The starting design is a 70-residue minibinder that lays two helices and their connecting loop against hypoxanthine phosphoribosyltransferase from Bacteroidales. All structures and binding effects described here are computed, not measured.

Target: MKENVIKLHDKKFKVMIPAAKIEEAVAAVAAKINEDYREKRNPLFLGVLNGSFMFMSDLLKKIDFNCEISFVKLSSYCGTSSSGDVKCLIGLGNNIEGRDVIIVEDIVDTGASIEHMVEELKTKKPASIRVCTLFFKPKAYQRQIPIDYPAMHIGNEFIVGYGLDYDQLGRNYKDVYVVTE

Starting binder: GEEEEIRERQEKEMLEDFEYPLTVALQRGWTRALMNQLFRALERNVAENDYSPEFVAKFEALIERFRALI

Computed backbone of the complex, before any changes:
């Protein structure tokens, strides 16, 4: 078992969600995805870098159908010019026209990022888009896009671990920690 | 100038963002087939975006390094 308290930069964190509970939640989400997609032709899992990758890695081990993976990053700077507050997807190289796409996120808070991503992907005419997230904050959520596969709900906690970082540190821990001071 | 510094910082961050999934996948024992799929996904990203020649060279070295580990 990892330490109960860790320090990252100027803050201390304690275990909030142990790895065993994360595994249970990931398994439950994987089971739902398997049921919904088993008969689909080669769905695409689209991971949002970098926070989602730990979750995506464990999720994929439990997927029982043929699929492809890809990754994107949301950026305020698109190519050679800045677009101010407009975000763009960097890294979608796959042709997704007519494909079943599953977005994999680490956390959905207000939904601004996921709404932008879904709107951008829709312009490429996929057959379907569904959203899978490790953490969902239902009280903070302000959008109409459904969150199809939330593994766990959280409140307003500031959390790290399992791919989530505080200023570049903490992604490597297998448990999820919440800030204490 | 300032624009070149921003581009250099963004590309450094993107290279680190690409190395993280490679490191995690290797540590978690992804099969050669899954690692190859990850390589292809990242290679498509680089090929379809307008990164500097310096970034592309560093990216290719990164991929070659991880290919040697599997």
């Amino acid at each position: 078992m990892k330490e109960n308290v860790i320090k990252l930069h100027d803050k201390k964190f304690k275990v909030m969600i142990p790895a065993a509970k994360i595994e249970e939640a990931v398994a439950a989400v994987a089971a739902k995805i398997n049921e919904d997609y088993r008969e689909k032709r080669n769905p695409l899992f689209l991971g949002v870098l970098n926070g989602s990758f730990m979750f995506m890695s464990d999720l994929l081990k439990k997927i029982d159908f043929n699929c492809e993976i890809s990754f994107v990053k949301l950026s305020s700077y698109c190519g050679t010019s800045s677009s101010g507050d407009v975000k763009c997807l960097i890294g979608l190289g796959n042709n997704i026209e007519g494909r079943d796409v599953i977005i994999v996120e680490d956390i959905v808070d207000t939904g601004a990022s996921i709404e932008h991503m879904v709107e951008e992907l829709k312009t490429k005419k996929p057959a379907s888009i569904r959203v899978c997230t490790l953490f969902f904050k239902p009280k903070a959520y302000q959008r109409q896009i459904p969150i199809d596969y939330p593994a766990m709900h959280i409140g307003n906690e500031f959390i790290v671990g399992y791919g989530l970082d505080y200023d570049q540190l903490g992604r490597n821990y297998k448990d999820v920690y919440v800030v204490t001071e | 100038g300032e624009e070149e510094e921003i581009r250099e910082r963004q590309e450094k961050e993107m290279l680190e963002d690409f190395e993280y999934p490679l490191t995690v996948a290797l540590q978690r024992g992804w099969t050669r087939a899954l690692m190859n799929q990850l390589f292809r996904a990242l290679e498509r990203n680089v090929a379809e975006n307008d990164y500097s020649p310096e970034f592309v060279a560093k990216f290719e070295a990164l991929i070659e390094r991880f290919r040697a580990l599997i």

The binder's first helix runs past the target's Y77, K73 and N50 to a helix bearing F53. Its loop residue W30 also rests on F53, while its second helix follows the target strand containing I69 and F71. Each design swaps binder residues in the baseline, the best design so far.

## Design 1: position 9

R9, in the first helix, has no steady hold on the target. Would R9→L make the binder better?

Probably not; predicted binding looks unchanged. Leucine finds no lasting partner either, and the baseline stays.

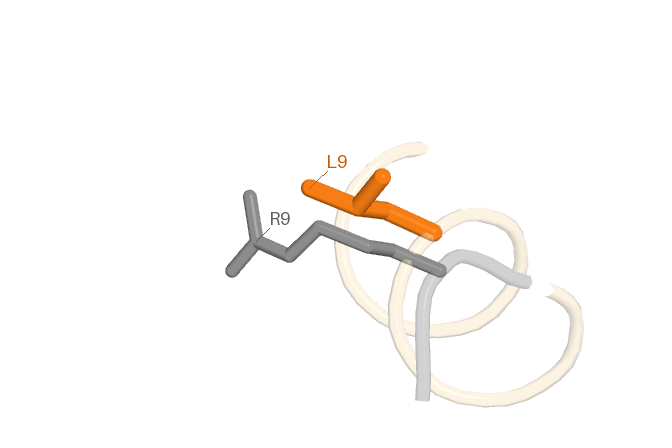
R9→L, with the old side chain gray and the new one orange; target residues, blue in these close-ups, are too distant to appear here. Each close-up shows one of several predicted models, with close polar atoms joined by dashes; the text counts only contacts that most of the models share.

## Design 2: positions 25 and 28

In the first helix, A25 touches target F53, while R28 lies against M54, forms a salt bridge with D58 and bonds to K61 through its backbone. Will A25→F/R28→N let the binder engage the target more strongly?

No, about as strongly, the prediction says. F25 meets target F53 and S57, and N28 hydrogen-bonds to S57 and D58, perhaps offsetting the lost salt bridge.

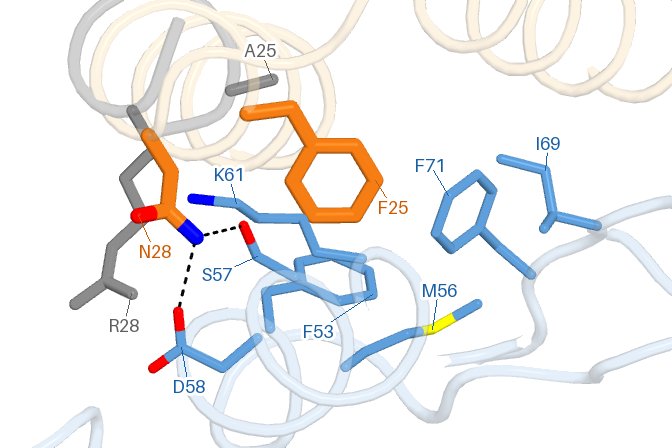
A25→F/R28→N near target F53, S57, D58 and K61.

## Design 3: positions 17 and 28

D17, in the first helix, hydrogen-bonds to target N50 and pairs with K73; R28 pairs with D58. How does D17→L/R28→Y change affinity for the target?

It probably lowers it. L17 contacts target L49, N50 and K73, Y28 rests on M54 and S57, and the binder shifts. Losing both salt bridges may hurt, though neither swap is tested alone.

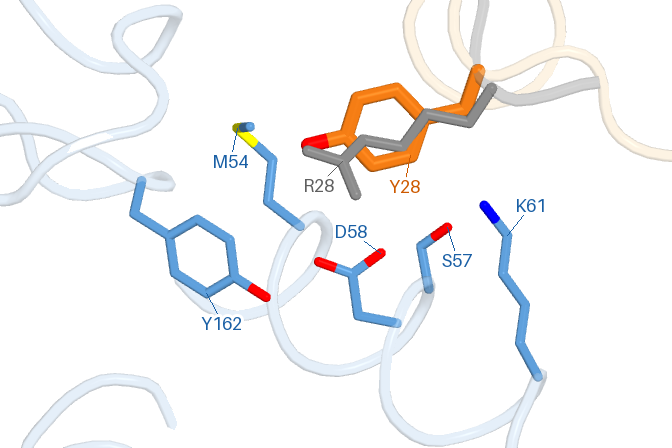
R28→Y near target M54, S57 and D58.

## Design 4: positions 10 and 20

Along the first helix, Q10 touches target Y77, and Y20 lies against N50 and R171. Would Q10→W/Y20→H improve the binder?

Probably not; it looks worse. W10 keeps target Y77, reaches G79 and hydrogen-bonds to S75, while H20 retains only N50. These contacts do not clearly explain the decline.

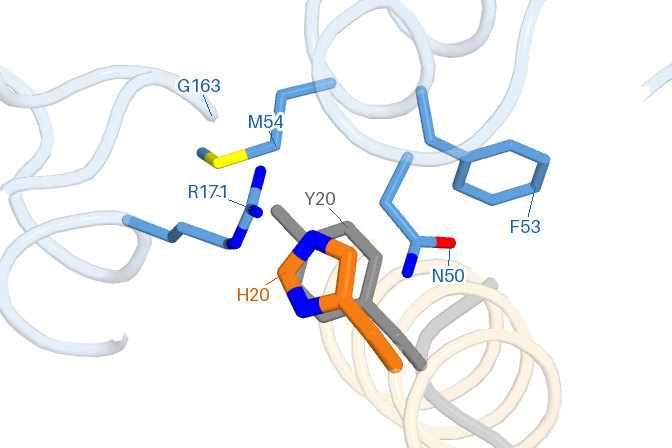
Y20→H near target N50 and R171.

## Design 5: positions 48 and 51

E48, in the second helix, grazes target L92 and G93, and Y51, in the following loop, grazes I90. Will E48→K/Y51→K strengthen engagement?

No, predicted strength is about the same. K48 skims target G93 and K51 has no steady partner, suggesting that little was at stake.

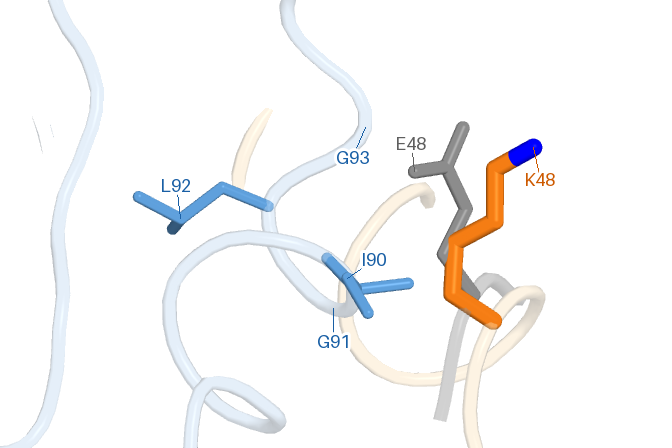
E48→K beside target L92 and G93.

## Design 6: positions 18 and 20

F18, in the first helix, lacks a steady partner, whereas Y20 touches target N50 and R171. How does F18→V/Y20→A change affinity?

It probably leaves it unchanged. V18 stays unengaged, A20 only brushes target N50, and the binder shifts, bringing its I6 against the Y77 loop. The tyrosine seems dispensable here.

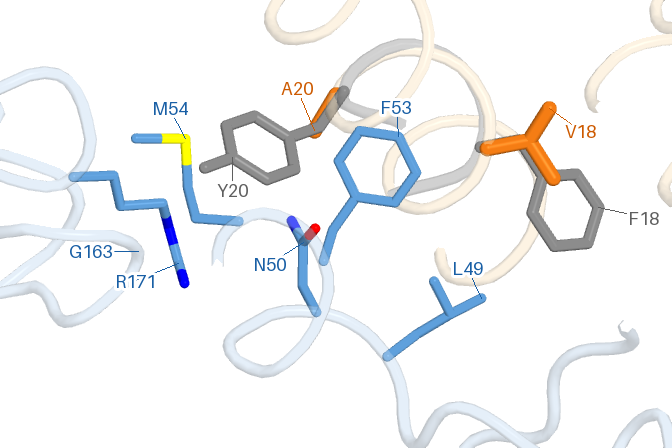
F18→V/Y20→A near target L49, N50 and R171.

## Design 7: position 24

V24, in the first helix, rests on target F53. Would V24→I make the binder better?

Probably not; it looks unchanged. Isoleucine also reaches target M54, but valine apparently supplies enough nonpolar surface already.

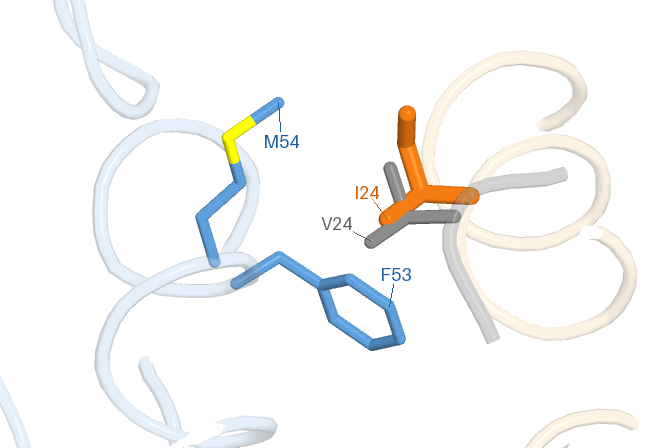
V24→I beside target F53 and M54.

## Design 8: positions 20 and 41

Y20 touches target N50 and R171, and A41, in the second helix, sits against S70 and F71. Will Y20→V/A41→W give a stronger hold?

No, a weaker one is predicted. V20 loses contact, while W41 reaches target L49, F71, V72 and G91 and adds backbone hydrogen bonds. The binder shifts, and its M14, D17 and W30 lose contacts. Since alanine was tolerated at 20, tryptophan's bulk is the likelier culprit.

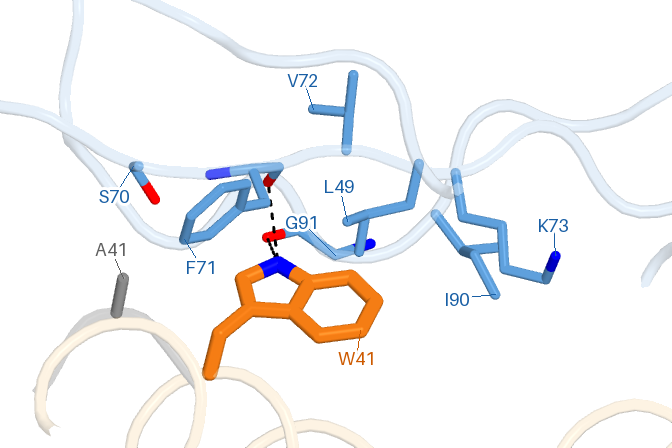
A41→W near target L49, F71, V72 and G91.

## Design 9: position 21

P21, within the first helix, touches target L49 and F53. How does P21→V change affinity?

It probably raises it greatly, and this becomes the baseline. The binder repositions, with V21 against target F53 and F71. Valine plausibly fits these aromatic rings well, and it restores the helical backbone hydrogen bond that proline cannot donate.

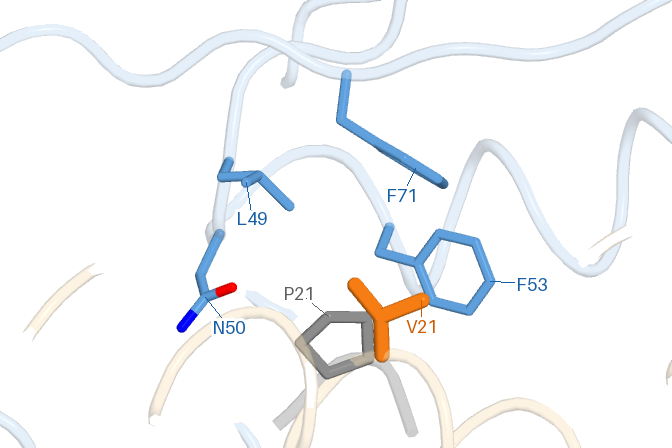
P21→V near target L49, F53 and F71.

## Design 10: position 3

E3, near the first helix's tip, now touches target T80. Would E3→K improve the binder?

Probably not; it looks unchanged. Lysine keeps that contact, so charge seems unimportant beside this neutral partner.

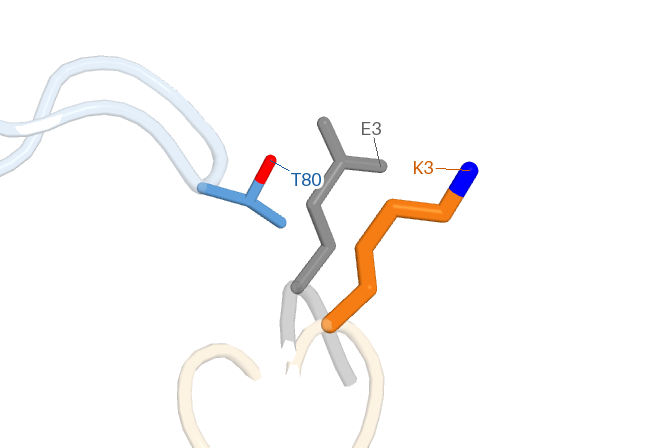
E3→K beside target T80.

## Design 11: positions 21 and 28

V21 sits against target F53 and F71, and R28 pairs with D58. Will V21→Q/R28→M strengthen engagement?

No, predicted binding is far weaker. Q21 touches target L49, F53 and F71, while M28 lies on M54 and S57 without a salt bridge. A polar amide in a greasy patch and a lost charge pair could both contribute.

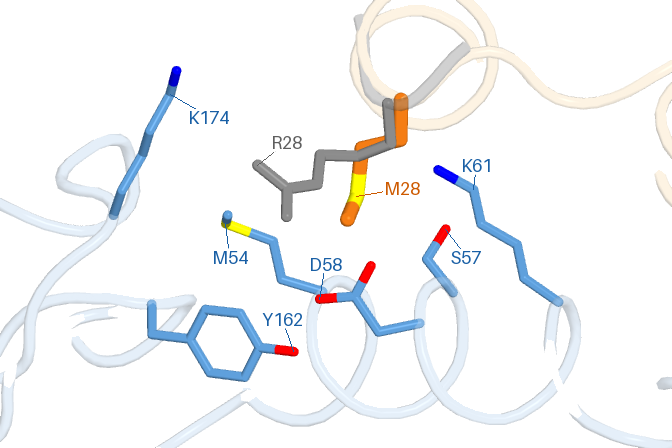
R28→M near target M54, S57 and D58.

## Design 12: positions 2 and 9

Early in the first helix, E2 has no steady partner and R9 grazes target Y77. How does E2→S/R9→F change affinity?

It probably leaves it unchanged. Neither newcomer holds the target steadily, so having an aromatic neighbor evidently does not ensure ring stacking.

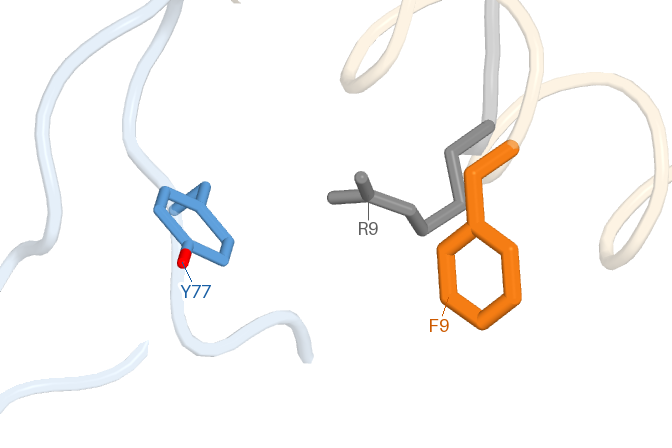
R9→F near target Y77.

## Design 13: positions 20 and 49

Y20 touches target N50 and R171, and N49, just past the second helix, hydrogen-bonds to the backbone of target G91. Would Y20→S/N49→W make the binder better?

Probably not; it looks unchanged. S20 brushes target N50, and W49 covers I90 and G91, possibly trading a hydrogen bond for comparable packing.

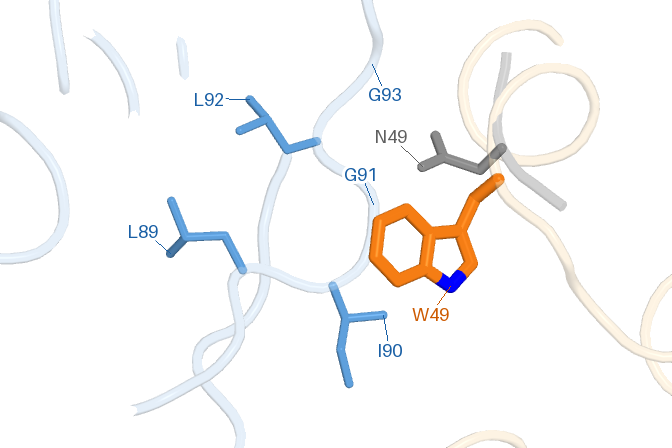
N49→W near target I90 and G91.

## Design 14: positions 9 and 37

R9 grazes target Y77, and Q37, in the second helix, hydrogen-bonds to the backbone of target C67. Will R9→L/Q37→F give a stronger hold?

Yes, a stronger one is predicted, and both swaps join the baseline. L9 settles on target Y77 and F37 on I69, each providing a hydrophobic match. R9→L alone was neutral earlier, but on a different baseline, so the credit cannot be assigned.

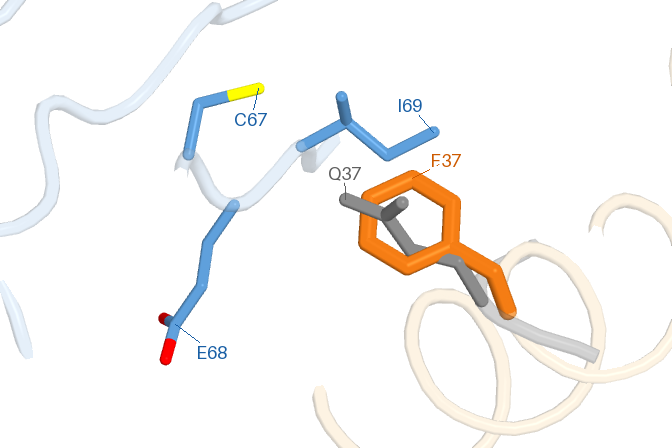
Q37→F near target C67, E68 and I69.

## Design 15: positions 17 and 34

D17 touches target L49, hydrogen-bonds to N50 and pairs with K73; L34, in the second helix, has no steady partner. How does D17→G/L34→Q change affinity?

It probably raises it, and both swaps are carried forward. G17 merely skims target L49 and N50, and Q34 stays unengaged. The contacts do not explain the gain, but the salt bridge to K73 appears expendable.

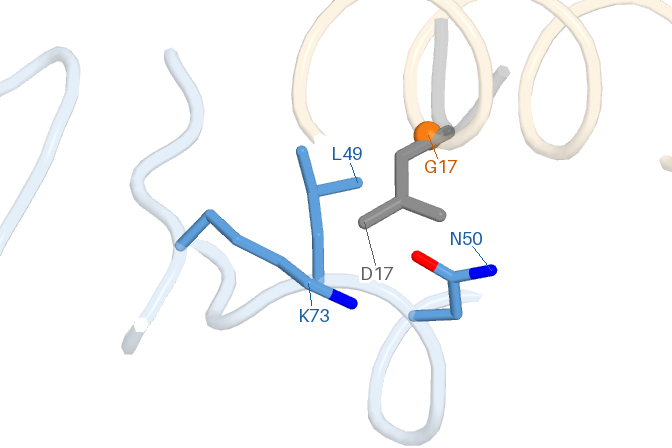
D17→G near target L49, N50 and K73.

## Design 16: positions 9 and 21

L9 rests on target Y77, and V21 on F53 and F71. Would L9→A/V21→P improve the binder?

Probably not; it looks far worse. A9 loses contact, and P21 exchanges target F71 for L49. This reverses design 9's large gain, making proline the main suspect, though trimming L9 may contribute.

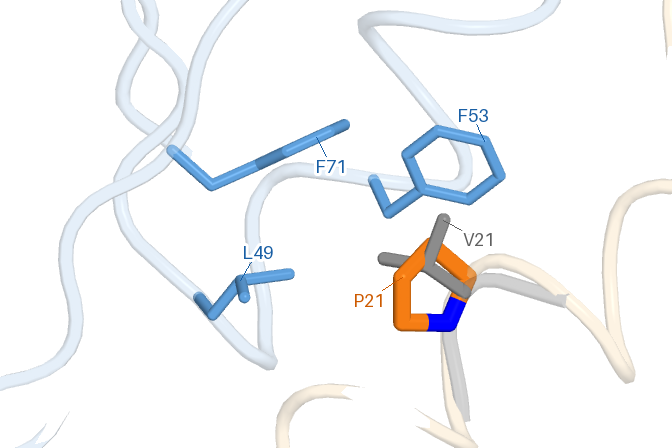
V21→P near target L49, F53 and F71.

## Design 17: positions 13 and 21

E13, in the first helix, lies against target K73, S75 and Y77 and hydrogen-bonds to S75; V21 touches F53 and F71. Will E13→Y/V21→M strengthen engagement?

No, weaker binding is predicted. Y13 keeps target K73 and Y77 but loses S75, while M21 adds L49. The missing hydrogen bond or methionine's greater length could be responsible.

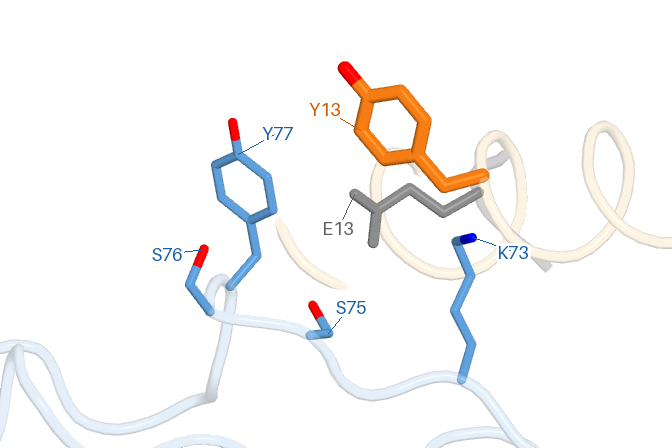
E13→Y near target K73, S75 and Y77.

## What the predictions favor

The best overall is design 15, carrying R9→L/D17→G/P21→V/L34→Q/Q37→F. It has a confidently modelled interface and is predicted to bind far better than the start.

Final binder: GEEEEIRELQEKEMLEGFEYVLTVALQRGWTRAQMNFLFRALERNVAENDYSPEFVAKFEALIERFRALI

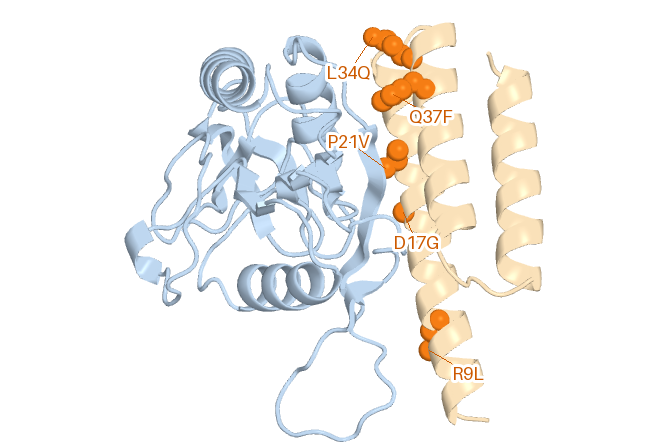
The final complex, with the target pale blue, the binder pale orange and the changed side chains as orange spheres.

The predictions favor nonpolar cover for target F53 and F71, supplied by binder M14, V21, V24, A25, W30, L38 and L42. Compact valine at 21 has the clearest support. Hydrophobic L9 against target Y77 and F37 against I69 are favored as a pair.

Around this core, the best design keeps polar partners: binder E13 for target S75, R28 for S57 and D58, R44 for E68, and N45 and N49 for the backbone around G91. Binder positions 2, 3 and 20 appear tolerant, and 17 can do without a side chain.

Avoid proline at 21. On the weaker evidence of paired swaps, also avoid longer side chains there, bulk at 41, and replacements at 28 that give up bonding to target D58. Extra contacts alone do not ensure better predicted binding.